# Mutating a minibinder against a Paenibacillus family 43 glycoside hydrolase

The binder covered a surface formed mainly by two loops of the target, a glycoside hydrolase family 43 protein from Paenibacillus. One loop presented a phenylalanine between small hydroxyl-bearing residues, and the other offered an accessible stretch of backbone leading to a proline.

Target sequence: MLENESPNPMDGDWVWKGALDTPVPGLDGTVLKWGAQFYFLYAGYGHFPDYGSAIYIMRMSNPYTLTGDHVLLTAPTFSWEKQGGMAINEGPVTLHRNGRVFLIFSASTTWSEDYALGMLIMNEEDDPMLASSWTKSPQPVFRKSTENGVYATGHNSFTTSPDGLEDWIVFHALPAPGADTGLRATRIQKFEWNRDGTPDFGVPFSYDHTLQVPSGE

Starting minibinder, 63 residues: MSKQFAIVFEKGPNSYTVEIKKNEDAPDSVDVDVEAPDPSDAIEKLEDEGYEILLFKLGPKRR

The predicted pose of the binder on its target:
Amino acid sequence: MLENESPNPMDGDWVWKGALDTPVPGLDGTVLKWGAQFYFLYAGYGHFPDYGSAIYIMRMSNPYTLTGDHVLLTAPTFSWEKQGGMAINEGPVTLHRNGRVFLIFSASTTWSEDYALGMLIMNEEDDPMLASSWTKSPQPVFRKSTENGVYATGHNSFTTSPDGLEDWIVFHALPAPGADTGLRATRIQKFEWNRDGTPDFGVPFSYDHTLQVPSGE
Amino acid sequence: MSKQFAIVFEKGPNSYTVEIKKNEDAPDSVDVDVEAPDPSDAIEKLEDEGYEILLFKLGPKRR
Repeated sequence: MLENESPNPMDGDWVWKGALDTPVPGLDGTVLKWGAQFYFLYAGYGHFPDYGSAIYIMRMSNPYTLTGDHVLLTAPTFSWEKQGGMAINEGPVTLHRNGRVFLIFSASTTWSEDYALGMLIMNEEDDPMLASSWTKSPQPVFRKSTENGVYATGHNSFTTSPDGLEDWIVFHALPAPGADTGLRATRIQKFEWNRDGTPDFGVPFSYDHTLQVPSGE
Repeated sequence: MSKQFAIVFEKGPNSYTVEIKKNEDAPDSVDVDVEAPDPSDAIEKLEDEGYEILLFKLGPKRR
């Protein structure tokens, strides 16, 4: 159940506080606002044990109710999504830019050095409840850098600089292959956009990299 | 060249046709038949052969 005391509960920031009635067990729920419509994105176990979680979408009729069937958007079927002992897609978040929705998700297990981010794209005018509306990158869009000593990059979120001019990715990472997951740290870095309008997350900066202060601070 | 769009069609068990296009809306394609256990393995096989696939989706089944 989403928690918000507003009369229009889709106007605030929402956190999944209770079980929404999903057709399969799930985690990592987030809301996609799409004009006047709301959709629930989540990591669901619809094909366990063939693989772990996959990303599903459901229509919301109100902030407490999911309606209809879920639709599978992506399953962890590429070798880069199967690292660390289980095939996983999880942690869906969205960016809206350039007439499109970019769904960024985490793949593989969080303890694998190869935990990484994947991407789906939909045009804003398309129906998010159709699997055919979404295209998938067959490669990770953000992953470890052995040169920079940054591993297991994932479970991200997005923010902008205070003046709104810069886009920043917030993510978790480990300092070494096989590191204890208790060493996981939150990292932040600015990203750019490719000429074709897709996000360019670059490579994760080293731990001794001096970050620029976000613009408009 | 080289960033391409793919549509993956299942022809039967372990049998796929991958339509490779310059972009989603391009009228022309190069079609490649691939034996693989699933669509992701079909794409990985093509990438091992030097195709650079930027984005893909699944097509309807074909037989």

The binder's first helix lay against target Thr77, Phe78 and Ser79, while its fourth strand ran along target Thr135 to Pro138. All complexes described here were modeled, and all binding outcomes were predicted from them rather than measured. Each trial mutated the current lead, initially the starting design.

## Trial 1: E47W+F56W

Binder Glu47, in the helix, hydrogen-bonded to target Gln139. Binder Phe56, in the fourth strand, lay against target Phe78, Lys136 and Pro138 and shared a backbone hydrogen bond with Lys136. With tryptophan at both positions, computed binding went down sharply, and the pair was discarded. The model could not place the variant reliably. An indole may have crowded position 56, but neither mutation was tested alone.

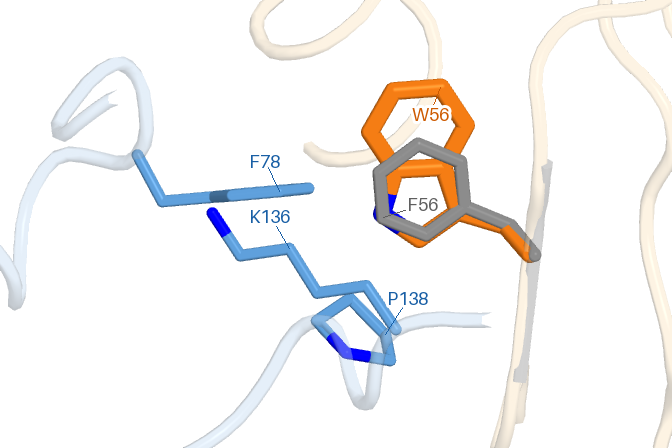
F56W is shown beside target Phe78, Lys136 and Pro138, with the old side chain gray, the new one orange and target residues blue. In every panel, a dashed line is a polar contact in that particular model; a bond that most other predictions lack is treated as absent in the text.

## Trial 2: F56Q

Glutamine replaced the binder ring that sat among target Phe78, Lys136 and Pro138. The variant was a poorer predicted binder than the current lead, and its position on the target was uncertain. Glutamine can make the same backbone hydrogen bond, so the loss probably reflected the missing nonpolar ring.

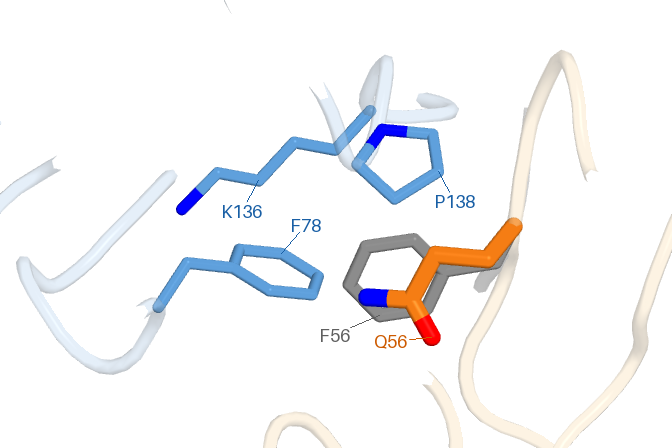
F56Q is shown with target Phe78, Lys136 and Pro138.

## Trial 3: E44Y+L55F

Binder Glu44, in the helix, touched target Phe78 and hydrogen-bonded to the backbone and side chain of Ser79. Binder Leu55, in the fourth strand, contacted target Ile121, Thr135, Lys136 and Ser137. Making both aromatic sent computed binding far down. No dependable complex emerged. Loss of the Ser79 bonds was a plausible cause, although the two effects could not be separated.

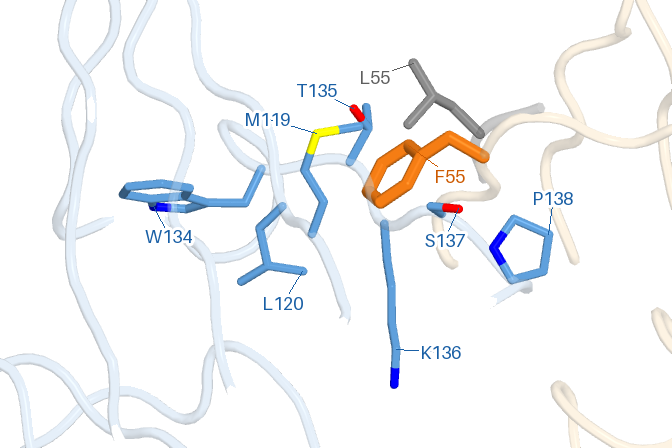
L55F is overlaid on the current lead's pose, near target Met119 and Trp134 to Pro138.

## Trial 4: I43V+E44Q

Valine shortened binder Ile43, a helix residue resting on target Phe78 and Pro138, while glutamine removed the charge of binder Glu44 beside target Ser79. The result was a far poorer predicted binder with no well-defined placement. Reduced packing, a weaker hydrogen-bond acceptor, or both may have been responsible.

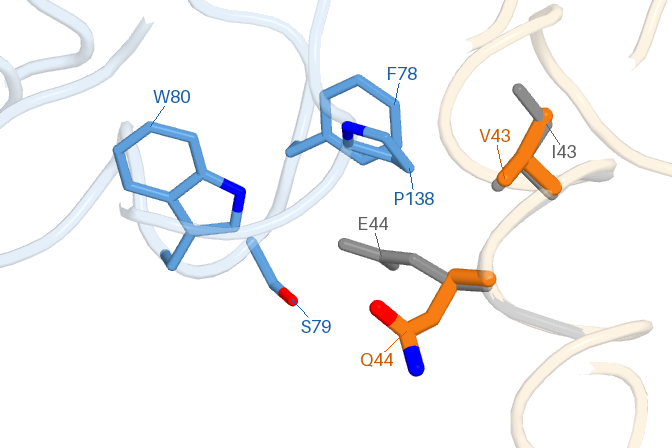
I43V+E44Q is overlaid on the current lead's pose, with target Phe78, Ser79, Trp80 and Pro138.

## Trial 5: S40I+E44V

Binder Ser40, in the helix, hydrogen-bonded to target Thr77 and touched Phe78. It and binder Glu44, the partner of target Ser79, both became branched and nonpolar. Computed binding went down steeply, and the new contacts could not be assigned. Neither replacement side chain can form hydrogen bonds, which likely left the loop's polar groups without partners.

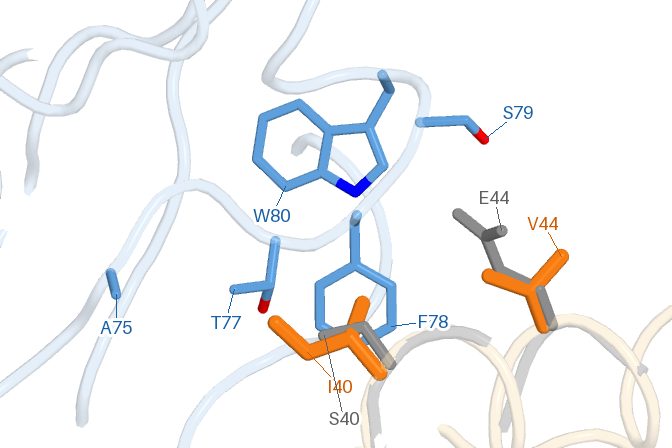
S40I+E44V is overlaid on the current lead's pose, with target Ala75 and Thr77 to Trp80.

## Trial 6: F5K

Binder Phe5, in the first strand, lay against target Thr135. Lysine in its place gave a much poorer predicted binder that could not be positioned with confidence. So small a contact hardly explained so large an effect, and the ring may also have supported the binder's own fold.

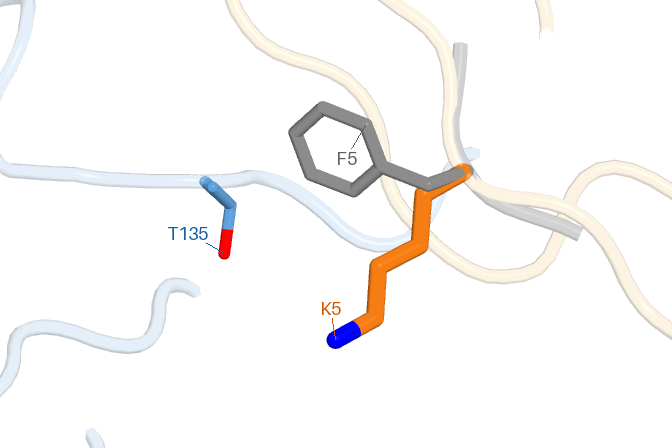
F5K is shown next to target Thr135.

## Trial 7: L54G+F56I

Binder Leu54, in a loop, only grazed target Lys136, Ser137, Pro138 and Asp196. It became glycine, while isoleucine replaced binder Phe56 against target Phe78, Lys136 and Pro138. Computed binding fell far below that of the current lead, leaving the interface unresolved. Glycine may have loosened the approach to the strand, and isoleucine may have substituted poorly for a flat ring.

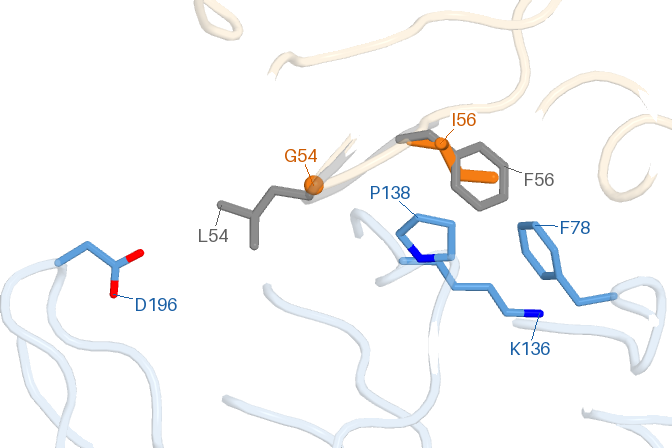
L54G+F56I is shown with target Phe78, Lys136, Pro138 and Asp196.

## Trial 8: E44L

Binder Glu44, which touched target Phe78 and bonded to Ser79, was changed alone to leucine. Computed binding went down heavily, and no reliable arrangement was found. Leucine suits helices and could still pack against a ring, so the carboxylate's hydrogen bonds were probably what mattered. This agreed with the earlier paired mutations at position 44.

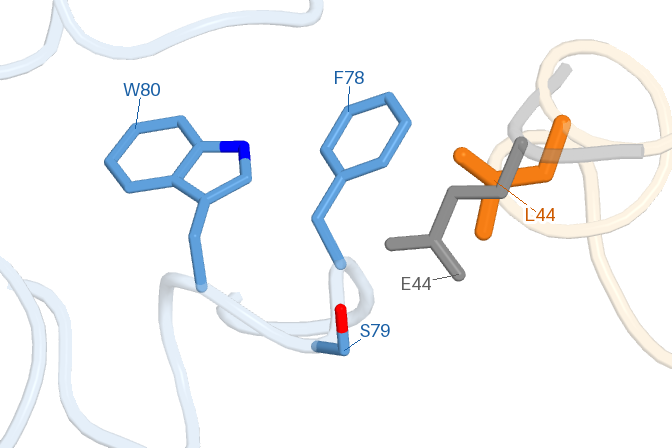
E44L is shown with target Phe78, Ser79 and Trp80.

## Trial 9: F5W+E24T

Tryptophan enlarged binder Phe5 against target Thr135, and threonine replaced binder Glu24, a loop residue that just brushed the same target residue. This variant was a far poorer predicted binder, with an uncertain orientation. The larger ring may not have fitted, but the contacts offered no clear explanation.

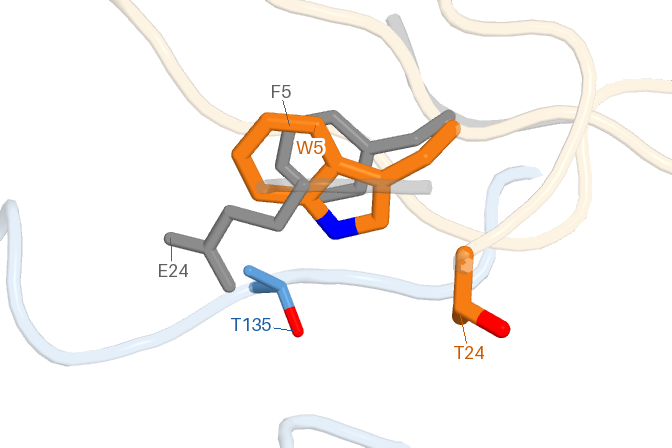
F5W+E24T is shown near target Thr135.

## Trial 10: I43V+F56Y

Binder Ile43 and Phe56 both contacted target Phe78 and Pro138. The first lost a methyl group and the second gained a hydroxyl. Computed binding dropped sharply, and the model gave no trustworthy complex. This suggested a closely fitted nonpolar cluster, although either mutation could have caused the loss.

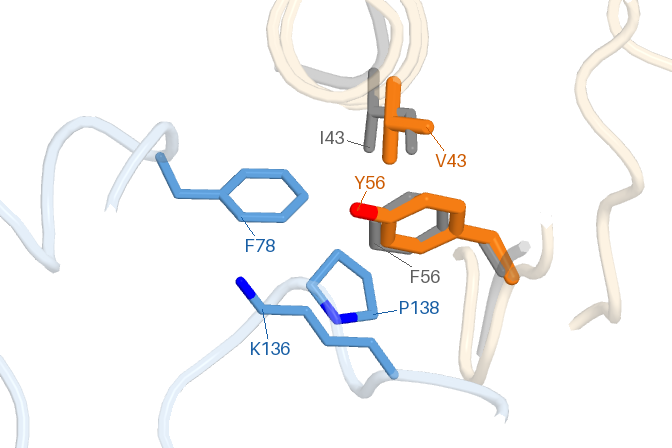
I43V+F56Y is shown with target Phe78, Lys136 and Pro138.

## Trial 11: F5H

Histidine, a smaller and more polar ring, replaced binder Phe5 at target Thr135. Computed binding went down, though less than with lysine. His5 kept no consistent contact with the target. Taken together, the variants at this position suggested a preference for a nonpolar side chain of phenylalanine's size.

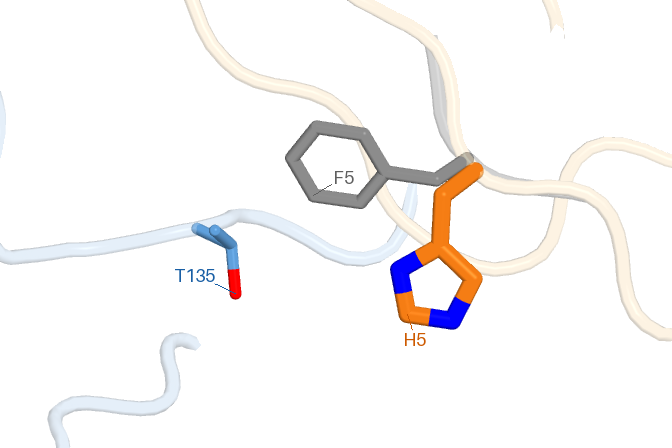
F5H is shown next to target Thr135.

## Trial 12: K11E+L55A

Binder Lys11, a first-strand residue without lasting target contact, had its charge reversed. Binder Leu55, which covered target Ile121 and Thr135 to Ser137, was cut back to alanine. A much poorer predicted binder resulted, so the starting design remained the current lead. The variant's binding mode was unclear. Lost packing at position 55 was the simpler explanation, though a charge effect remained possible.

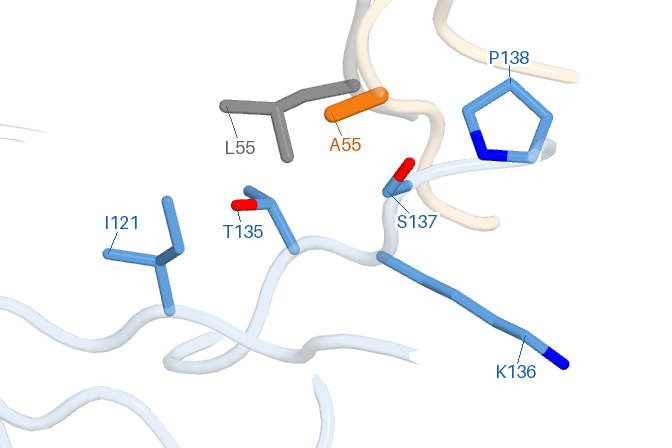
L55A is overlaid on the current lead's pose, with target Ile121 and Thr135 to Pro138.

## Trial 13: S40N+L55Y

Asparagine replaced binder Ser40, which bonded to target Thr77 and touched Phe78. Tyrosine replaced binder Leu55 over target Ile121 and Thr135 to Ser137. Computed binding went up, and this variant became the current lead.

Asn40 kept the serine's contacts and added hydrogen bonds to target Glu81 and the backbone of Ala75. Tyr55 reached target Met119 and retained Ile121, Thr135 and Ser137, but not Lys136. Elsewhere, binder Asp38 gained packing and a hydrogen bond with target Thr77, while binder Ile43 lost contact with target Pro138. The amide's extra bonds and the ring's longer reach may both have helped, but neither was isolated.

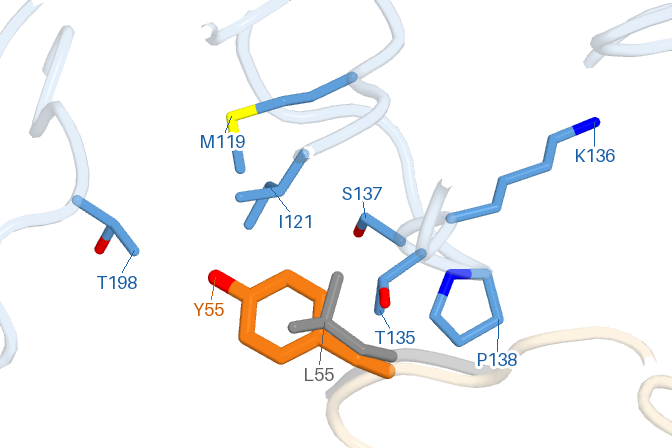
L55Y is shown with target Met119, Ile121, Thr135 to Pro138 and Thr198.

## Trial 14: E47A

In the current lead, binder Glu47 touched target Pro138 and hydrogen-bonded to Gln139. Trimming it to alanine produced a far better predicted binder, which was carried forward as the current lead.

Ala47 made no persistent target contact, so new contacts did not explain the gain. Alanine may have stabilized the helix, or spared a charged group the cost of shedding water beside the proline. Tryptophan had also removed this charge in trial 1, but it added bulk and came with F56W.

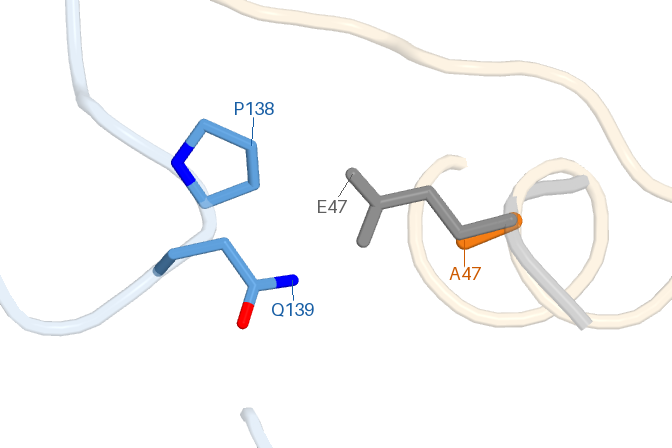
E47A is shown with target Pro138 and Gln139.

## Trial 15: D38L+E44D

Binder Asp38, a loop residue bonded to target Thr77, became leucine. Binder Glu44, still engaging target Phe78 and Ser79, was shortened to aspartate. Computed binding went far down, and the pair was dropped. The complex could not be modeled with confidence. Leucine cannot make a side-chain hydrogen bond, and aspartate may have fallen short of Ser79, so either could have contributed.

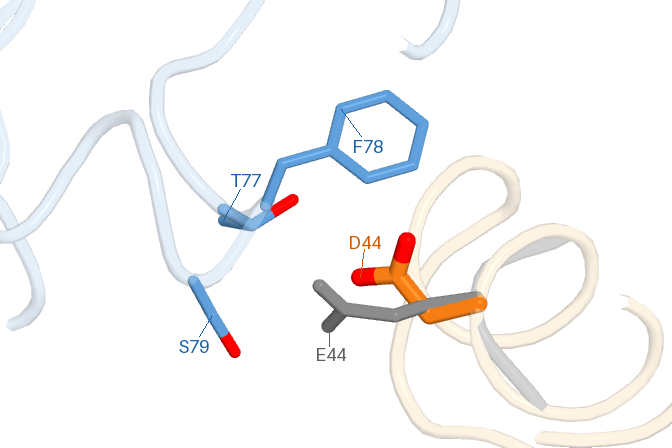
E44D is overlaid on the current lead's pose, with target Thr77, Phe78 and Ser79.

## Trial 16: N40Y

Binder Asn40 lay against target Thr77 and Phe78 and hydrogen-bonded to Thr77 and the Ala75 backbone. With tyrosine there, the design was a far poorer predicted binder and was not kept. Its placement was uncertain. The ring was probably too large for a site that had accommodated serine and asparagine.

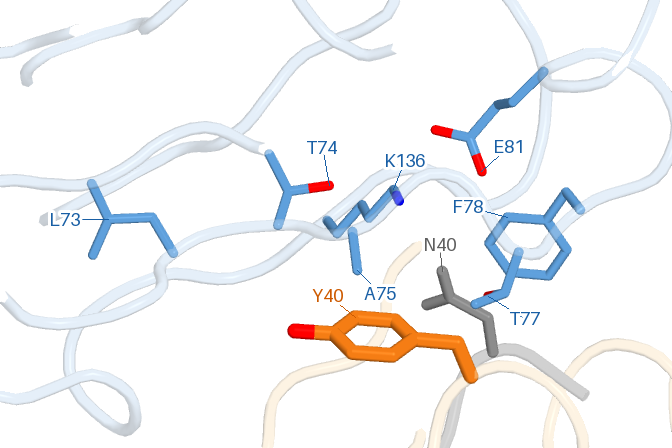
N40Y is shown among target residues including Ala75, Thr77, Phe78 and Glu81.

## The final design

The best design came from trial 14 and carried S40N+E47A+L55Y. It was a far better predicted binder than the starting design, and its interface was modeled with confidence.

Final sequence: MSKQFAIVFEKGPNSYTVEIKKNEDAPDSVDVDVEAPDPNDAIEKLADEGYEILYFKLGPKRR

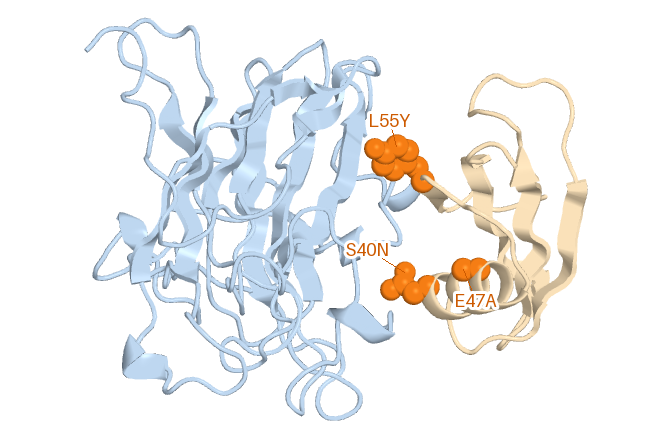
The whole final complex is shown with the target pale blue, the binder pale orange and the side chains of S40N+E47A+L55Y as orange spheres.

## What the target wanted from a binder

Along target Ala75 to Ser79, the predictions favored polar side chains of the appropriate length. Binder Asp38 and Asn40 bonded to target Thr77, Asn40 also reached the Ala75 backbone, and binder Glu44 held target Ser79. Every variant that replaced Glu44 had much lower computed binding, although only leucine was tested alone.

Nonpolar packing carried the rest of the modeled interface. Binder Ile43 and Phe56 met target Phe78, and Phe56 also touched Pro138 and paired with the Lys136 backbone. At binder position 55, tyrosine spanning target Met119 and Ile121 was favored in combination with Asn40.

The predictions also favored alanine over glutamate at binder position 47, despite the lost hydrogen bond, and keeping binder Phe5, although it was not among the final contacts. They disfavored a bulky ring at position 40, a nonpolar residue at position 44, and every tested variant that gave up Phe56.